# Reading an antibody interface with a bacterial DUF2249 protein

An aspartate juts from a helix of the target, a bacterial DUF2249 domain-containing protein, placing a negative charge beside a patch of leucine and proline. The binder facing it is an antibody Fv, numbered sequentially along each chain rather than by an antibody scheme.

Target sequence: MTTPSPSPSPSPSAPDIVNAYPFDARGIARRFRHSAIFGALDALQPGEAMRFVNDHDPLPLLDQLRQRFEDRLVIEYRQREVGAIVIDFIVVA

Starting design: VH: QVQLQQSGPRLVRPSQTLSLTCAISGDSITRRFRLWSWIRQSPSRGLEWLGRTLLATSWINDYAVSVKSRITVNPDTSRNQFTLQLNSVTPEDTALYYCAREVTIGDYSVFAYWGQGTLVTVSS VL: QSALTQPASVSGSPGQSITISCTGTSSDVGGLDYVSWYQQHPDKAPKVLLYDVSKRISGVSSRFSGSKSGNTASLTISGLQAEDQADYHCSSLGIYTLWVFGGGTKLTVL

In silico complex, binder last:
């Protein structure tokens, strides 16, 4: 069981996460990663998150997510370490 | 159209701090996940990426290992600019310095926008 | 020294094809999956030609092509023209999206 979403305490802009689904891109061929990530995010409802794991910091992907989803997606780094970047993509609308 | 205009001194003494500014037009430094970099070029080492700044939830900086202990890249949101500071310079830091912005293409990016370049000489 | 090795210079005559190599020598550059090529004329900033090994930026002539075999990426310029005389740089993305450039290759058109 993964640790819960951010505390409901004093950060009023922090979204609550009802459910977080693991998505580890390190085992997915680079050719398929983009489509798999976008398709999976499209399946999520407000309050759900993808807990994304990658082998490197996916900065171009994050730029594209911002363009596609704008304010409907909150992007929060949980870990930025060599070989294991962890980011929550939280659907809020 | 994105344009990058550089400014800063062209002569710096050894042991001092090299400081350059890159002014942005046609885009905003506060756009999340825009990648703002400094790159330098010398005859002995060719092109060398130094580091970047970007706004995620908060500002993130990433630096090349070779300069990590001496470099700072700072955004200036009020002026829509970003700066390079390189401490404790030696003559080996003499180079043509560029600021640059990456453009994303799928899961890849390239340096599509470059400043005009600033030749900085480190010499007594 | 760069983790990406390029020849210092290459020359060719108009109409010929030439190839510039870019060889990864460090685990930090992996298998060269993120290779880009830049052209730089004197007193100008580099201009991107190719990305992702072989994909051309819009507006770049089909005379420029890219390939990869093992740890070596190649830029090929066919139908060499005088204006192709320039410096050519390869780059690859390393760990934590840290960019690495090759040392550069001066192409002379004779």
């Amino acid at each position: 069981m993964t640790t819960p979403s951010p505390s409901p305490s004093p950060s009023p802009s922090a979204p609550d996460i009802v459910n977080a689904y693991p998505f580890d891109a390190r085992g997915i061929a680079r050719r398929f990663r983009h489509s798999a990530i976008f398709g999976a995010l499209d399946a999520l409802q407000p309050g759900e998150a993808m807990r994304f794991v990658n082998d490197h910091d996916p900065l171009p992907l994050l730029d594209q997510l911002r363009q596609r989803f704008e304010d409907r997606l909150v992007i929060e780094y949980r870990q930025r370490e060599v070989g294991a970047i962890v980011i929550d993509f939280i659907v809020v609308a | 159209q994105v344009q990058l205009q550089q400014s800063g001194p062209r002569l710096v003494r050894p042991s001092q701090t090299l400081s350059l500014t890159c002014a942005i037009s046609g885009d905003s430094i506060t756009r999340r996940f825009r990648l703002w970099s400094w790159i330098r070029q010398s005859p002995s080492r060719g092109l060398e990426w130094l580091g970047r700044t970007l706004l995620a939830t908060s500002w993130i900086n990433d630096y090349a290992v070779s300069v990590k202990s001496r470099i700072t890249v700072n955004p200036d949101t009020s002026r829509n600019q970003f700066t390079l500071q390189l401490n404790s310079v030696t003559p080996e830091d003499t180079a043509l310095y560029y600021c640059a912005r990456e453009v994303t293409i799928g899961d890849y990016s390239v340096f599509a926008y470059w400043g005009q370049g600033t030749l900085v000489t480190v010499s007594s | 020294q760069s983790a990406l090795t390029q020849p210092a210079s290459v020359s060719g005559s108009p109409g010929q094809s030439i190839t510039i190599s870019c060889t990864g020598t460090s685990s930090d550059v992996g298998g060269l999956d993120y290779v880009s090529w830049y052209q730089q004329h004197p007193d100008k900033a580099p201009k991107v030609l190719l990305y992702d090994v072989s994909k051309r930026i819009s507006g770049v002539s089909s005379r420029f092509s890219g390939s990869k075999s093992g740890n070596t990426a190649s830029l090929t310029i066919s139908g060499l023209q005088a204006e192709d005389q320039a410096d050519y740089h390869c780059s690859s993305l390393g760990i934590y999206t840290l960019w690495v450039f090759g040392g550069g290759t001066k192409l002379t058109v004779l």

Every structure and outcome here comes from a computer prediction, not from an experiment.

At the start, that aspartate, target Asp63, forms a salt bridge with heavy-chain Arg34 and a hydrogen bond with heavy-chain Thr104. The heavy chain also covers target Leu59, Pro60, Leu62, Ile75 and Tyr77, while the light chain reaches target Arg30, Asp57 and Val82. Each candidate is made from, and compared with, the working design, meaning the best one so far.

## 1. Light-chain Tyr34→Asp

What happens when aspartate replaces this tyrosine? The candidate is less likely to bind, by the model, and is set aside. Tyrosine rests against target Arg30, and although aspartate could complement that charge, the variant has no reliable placement. Losing the ring's contact may be the cost.

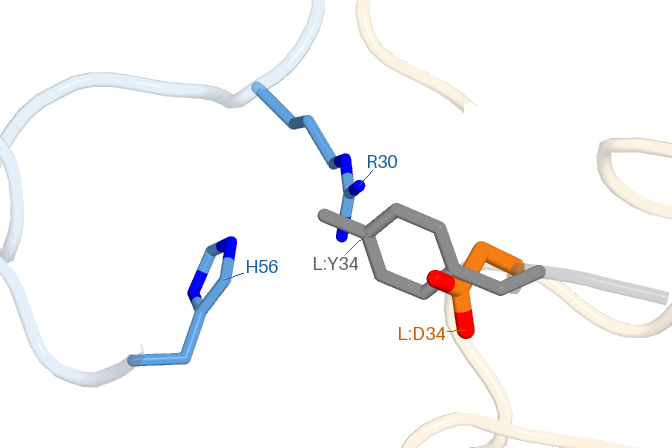
Light-chain Tyr34→Asp, with the old side chain gray, the new one orange, and target Arg30 and His56 blue. Throughout, dashed lines are the polar contacts of just the one model drawn; the text goes by what most predictions agree on, which may be fewer bonds.

## 2. Heavy-chain Phe33→Trp + light-chain Tyr96→Thr

How does enlarging one aromatic side chain while removing another fare? The pair comes out far behind in the prediction. Phenylalanine lies against target Leu62, Asp63 and Ile75, while tyrosine hydrogen-bonds to the target Arg80 backbone and covers the stretch around Val82. The variant cannot be placed with confidence, and neither substitution can be blamed alone.

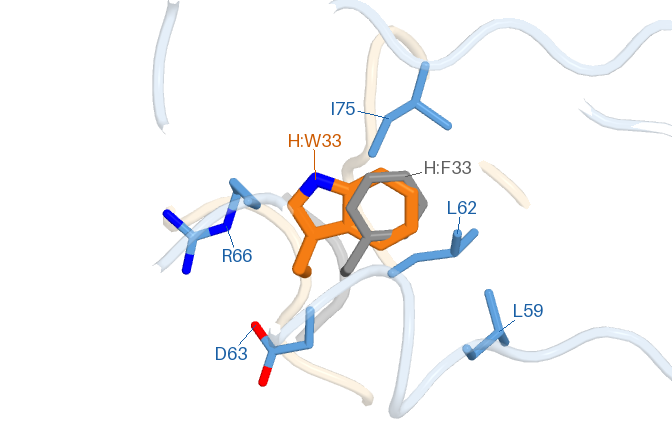
Heavy-chain Phe33→Trp with target Leu59, Leu62, Asp63, Arg66 and Ile75.

## 3. Heavy-chain Leu54→Phe

What does an aromatic ring do here in CDR-H2? The modelled interaction gets stronger, and this becomes the working design. Leucine only grazes target Leu59, whereas phenylalanine settles against it, probably covering the hydrophobic surface more fully. Nearby, heavy-chain Ala56 gains contact with target Tyr77, though light-chain Ile95 leaves target Val82.

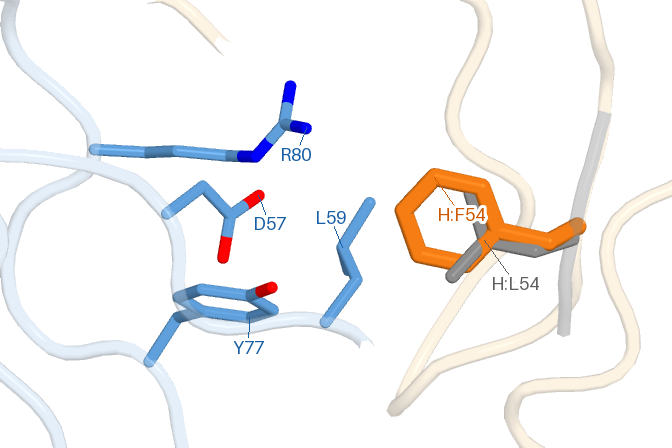
Heavy-chain Leu54→Phe with target Asp57, Leu59, Tyr77 and Arg80.

## 4. Heavy-chain Arg32→Gln

How does neutral glutamine compare with arginine in this part of CDR-H1? It is predicted to be helpful and is kept. Arginine lies against target Arg66 and hydrogen-bonds to it through the backbone. Glutamine also touches and hydrogen-bonds to that residue, plausibly without the cost of bringing positive charges together.

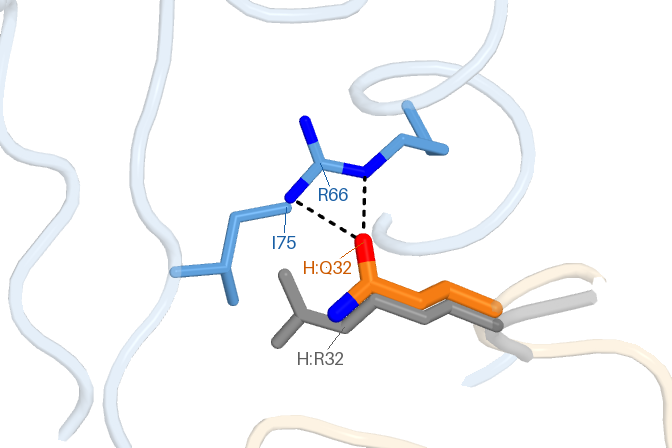
Heavy-chain Arg32→Gln with target Arg66 and Ile75.

## 5. Heavy-chain Ala112→Gly + light-chain Thr97→Asn

What follows from altering CDR-H3 and CDR-L3 together? The candidate comes out ahead in the prediction, and both substitutions carry forward. Asparagine retains threonine's contact with target Asp57 and adds a hydrogen bond to its backbone. Heavy-chain position 112 has no lasting target contact either way. Elsewhere, heavy-chain Arg31 gains a salt bridge to target Asp63 and contact with Arg66. Credit belongs to the pair.

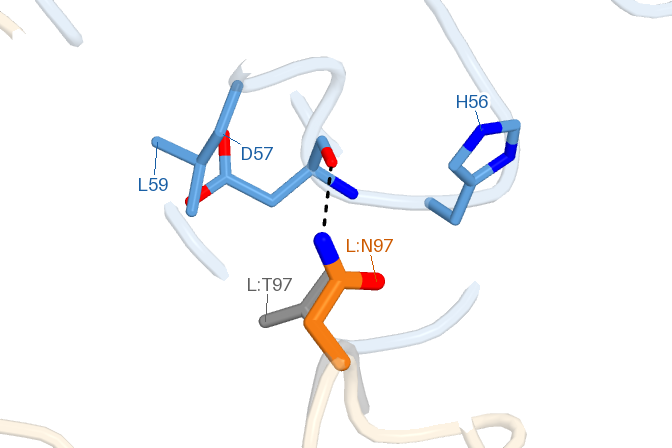
Light-chain Thr97→Asn with target His56, Asp57 and Leu59.

## 6. Heavy-chain Ala56→Ile

What if this alanine becomes a branched hydrophobic residue? The modelled interaction gets much weaker, so alanine stays. Its methyl group sits against target Tyr77, where there may be little room for more. That remains an inference, since the isoleucine variant yields no trustworthy arrangement.

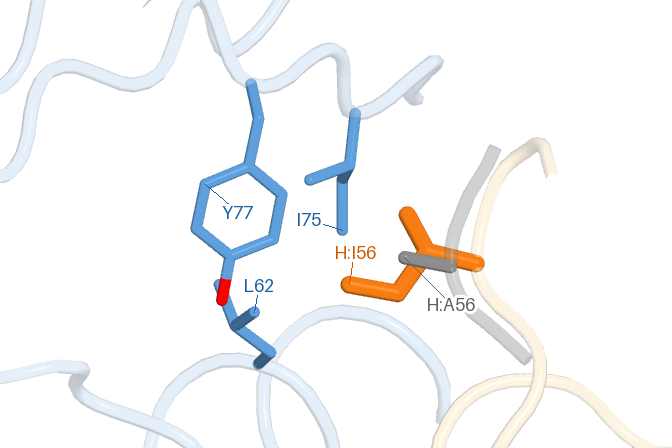
Heavy-chain Ala56→Ile with target Leu62, Ile75 and Tyr77.

## 7. Light-chain Tyr34→Ser

How does a small hydroxyl side chain fare here? It is predicted to be harmless, but offers no gain and is not kept. In this working design tyrosine merely brushes target His56, no longer resting on Arg30. Serine makes no consistent contact, so apparently little is left to lose.

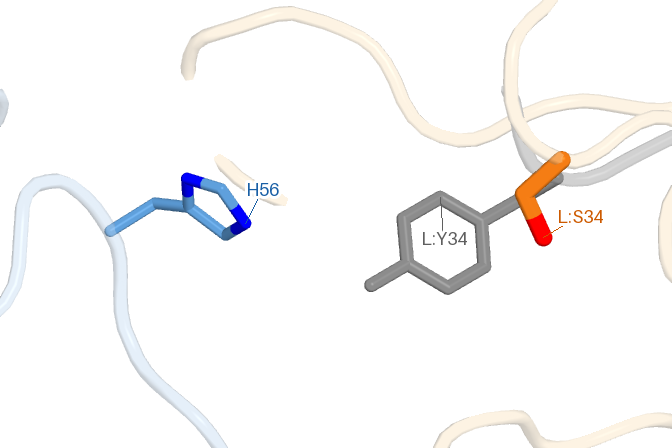
Light-chain Tyr34→Ser with target His56.

## 8. Light-chain Asn97→Trp

What does a bulky indole do in place of this amide? The prediction comes out about level, and asparagine remains. The binder shifts, exchanging asparagine's hold on target Asp57 for contact with His56 and a hydrogen bond to the Asp55 backbone. These seem to be comparable ways of engaging the same target loop.

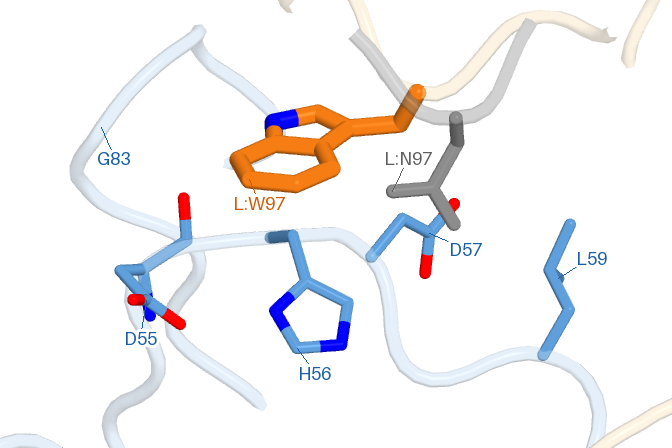
Light-chain Asn97→Trp with target Asp55, His56, Asp57, Leu59 and Gly83.

## 9. Heavy-chain Arg34→Tyr

How does tyrosine compare with this CDR-H1 arginine? It is inferior by the score and is dropped. The ring touches target Asp63 but cannot reproduce arginine's salt bridge, and heavy-chain Arg31 loses its own bridge there too. Charge pairing appears to matter more than simple contact.

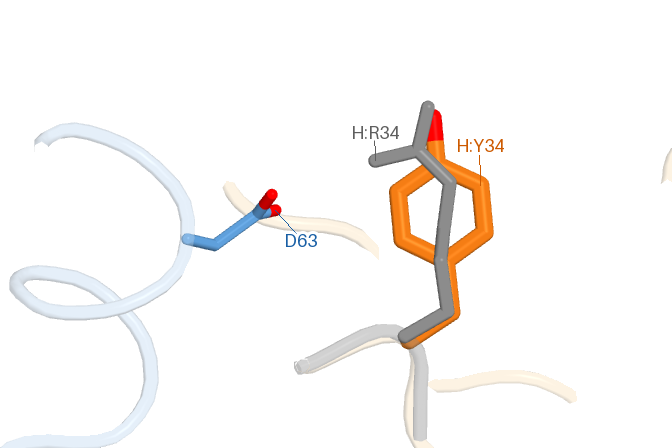
Heavy-chain Arg34→Tyr with target Asp63.

## 10. Heavy-chain Arg34→Asn

What about asparagine at the same position? The substitution is predicted to be harmful. Short and neutral, asparagine scarcely reaches target Asp63, and heavy-chain Arg31 slips off target Arg66. Arginine stays, its charge and reach probably both useful.

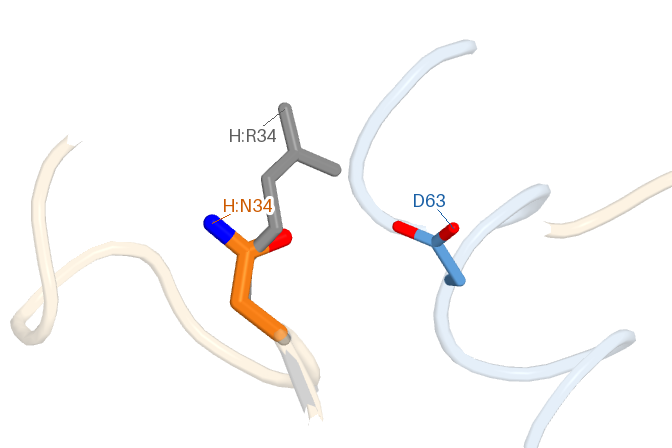
Heavy-chain Arg34→Asn with target Asp63.

## 11. Heavy-chain Ala56→Leu

How does leucine, which branches farther from the backbone than isoleucine, perform? By the model, this candidate is far less likely to bind. Leucine keeps alanine's contact with target Tyr77 and adds Ile75, but heavy-chain Arg31 and Arg34 lose their salt bridges to target Asp63. As with isoleucine, extra bulk may disturb how the binder sits.

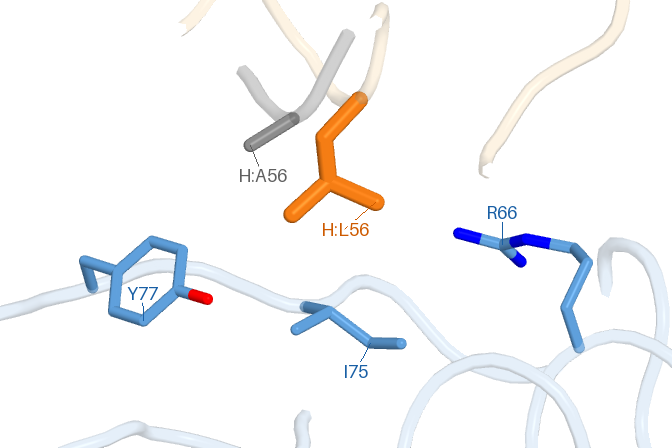
Heavy-chain Ala56→Leu with target Arg66, Ile75 and Tyr77.

## 12. Light-chain Tyr96→Trp

What comes of a larger ring at this CDR-L3 position? The modelled interaction is essentially unchanged, so tyrosine is retained. By now tyrosine leans only on target Val82, and tryptophan does the same. Either ring seems sufficient to cover that small hydrophobic side chain.

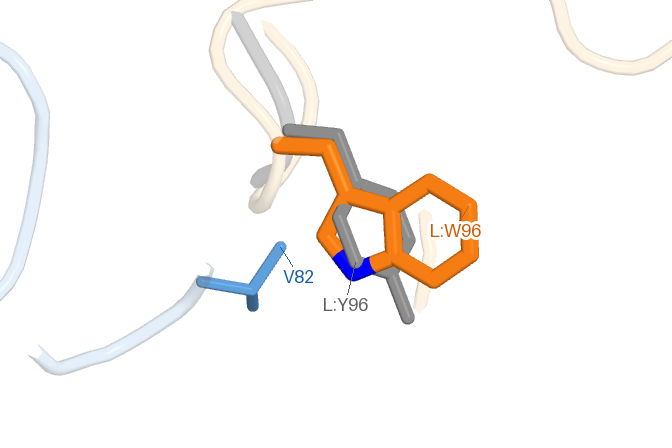
Light-chain Tyr96→Trp with target Val82.

## 13. Heavy-chain Ser109→Arg

What happens when this CDR-H3 serine becomes long and positive? The candidate falls far behind in the prediction. Serine just skims target Pro60, whereas arginine presses on both Leu59 and Pro60. Meanwhile heavy-chain Arg31 loses packing with target Arg66, as does light-chain Asn97 with target Asp57. A bulky charged group probably suits this nonpolar patch poorly.

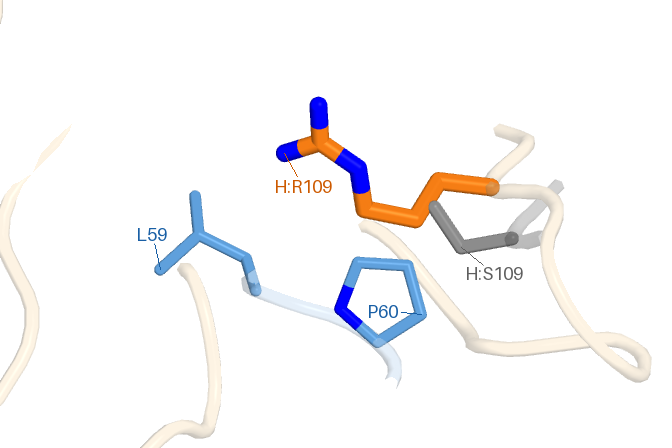
Heavy-chain Ser109→Arg with target Leu59 and Pro60.

## 14. Light-chain Gly94→Thr

Does giving this glycine a side chain matter? The two designs are about equal by the score, and glycine stays. Neither residue holds a target contact. Hydrogen bonds appear elsewhere, from heavy-chain Arg31 to target Gln67 and from heavy-chain Thr57 to the target Ile75 backbone, without predicted benefit.

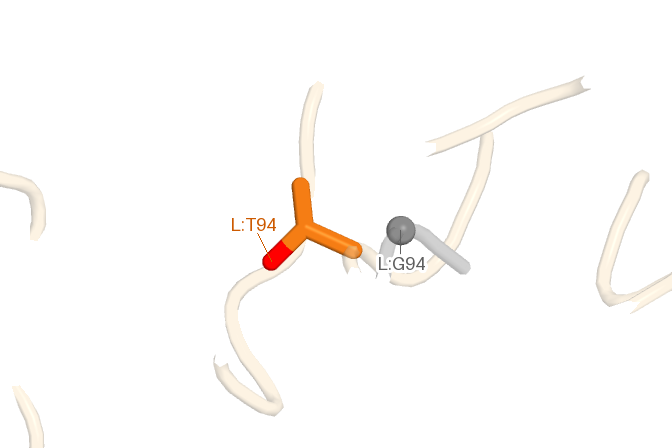
Light-chain Gly94→Thr, with no target residue near enough to draw.

## 15. Heavy-chain Phe54→Arg + heavy-chain Ser109→Gln

How do two long polar side chains fare together? The modelled interaction gets weaker, and neither is kept. Arginine preserves phenylalanine's contact with target Leu59, adding a salt bridge to Asp57 and a hydrogen bond to Tyr77, while glutamine meets target Pro60 more fully than serine. However, heavy-chain Phe33 loses packing with target Asp63, and light-chain Asn97 with target Asp57. The contacts do not clearly explain the decline or assign it to either substitution.

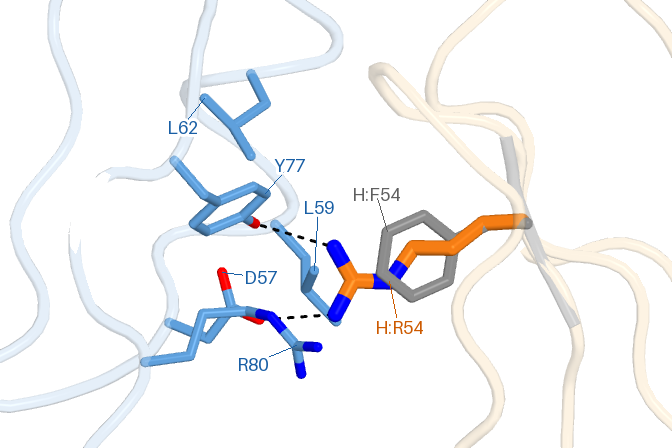
Heavy-chain Phe54→Arg with target Asp57, Leu59, Leu62, Tyr77 and Arg80.

## 16. Heavy-chain Gly106→Phe

What is the effect of a ring on this CDR-H3 glycine? It is predicted to be neutral and is not adopted. The hydrogen bond to target Gln64 survives, as it uses the binder's backbone. The ring also reaches target His34, apparently to little advantage.

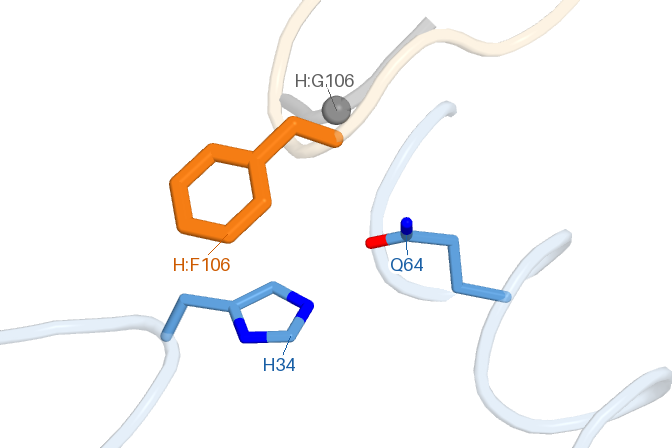
Heavy-chain Gly106→Phe with target His34 and Gln64.

## 17. Light-chain Tyr34→Glu

How does glutamate compare with this tyrosine? The candidate is about as likely to bind, by the model, so tyrosine remains. A faint touch on target His56 gives way to a salt bridge with target Arg30. Glutamate's longer reach might explain the contrast with aspartate, but that substitution belongs to a different working design.

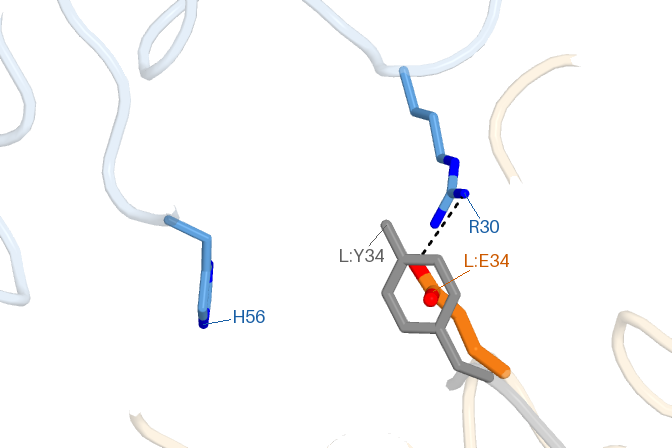
Light-chain Tyr34→Glu with target Arg30 and His56.

## 18. Heavy-chain Arg52→Phe

What if this CDR-H2 arginine becomes aromatic and uncharged? The result is far inferior by the score, and arginine stays. It sits near the like-charged target Arg80, yet replacing it leaves no dependable pose. The contacts do not explain this, though arginine might help shape the binder's own loops.

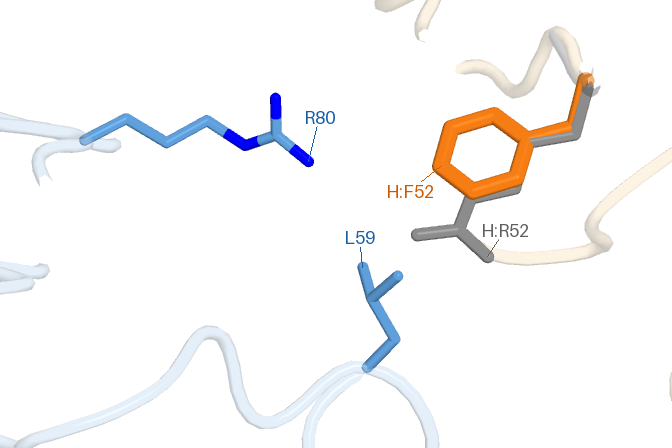
Heavy-chain Arg52→Phe, laid onto the earlier design's pose, with target Leu59 and Arg80.

## What this target wants

The best design in the series is candidate 5, carrying heavy-chain Arg32→Gln + Leu54→Phe + Ala112→Gly and light-chain Thr97→Asn. It comes out far ahead of the start in the prediction, with a confidently modelled interface.

Final design: VH: QVQLQQSGPRLVRPSQTLSLTCAISGDSITRQFRLWSWIRQSPSRGLEWLGRTFLATSWINDYAVSVKSRITVNPDTSRNQFTLQLNSVTPEDTALYYCAREVTIGDYSVFGYWGQGTLVTVSS VL: QSALTQPASVSGSPGQSITISCTGTSSDVGGLDYVSWYQQHPDKAPKVLLYDVSKRISGVSSRFSGSKSGNTASLTISGLQAEDQADYHCSSLGIYNLWVFGGGTKLTVL

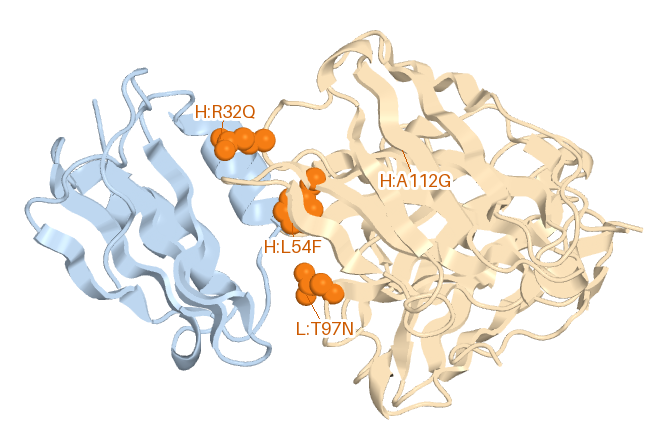
The final complex, with the target pale blue, the binder pale orange and side chains that differ from the start as orange spheres.

The predictions favor positive charge at target Asp63, supplied by heavy-chain Arg34 alongside Arg31, but neutral heavy-chain Gln32 beside target Arg66. They also favor aromatic heavy-chain Phe54 on target Leu59, with small side chains at heavy-chain positions 56 and 109, facing target Tyr77 and Pro60. Heavy-chain Phe33 and Thr104 line the target helix, and acidic binder residues pair with target Arg30 and Arg80, though none of these retained residues is varied alone.

In the best design, light-chain positions 34, 94, 96 and 97 and heavy-chain position 106 accept the substitutions tried without predicted gain. The predictions argue against enlarging heavy-chain Ala56, placing arginine at heavy-chain position 109, or giving up heavy-chain Arg34 or Arg52, even where the replacement makes new contacts of its own.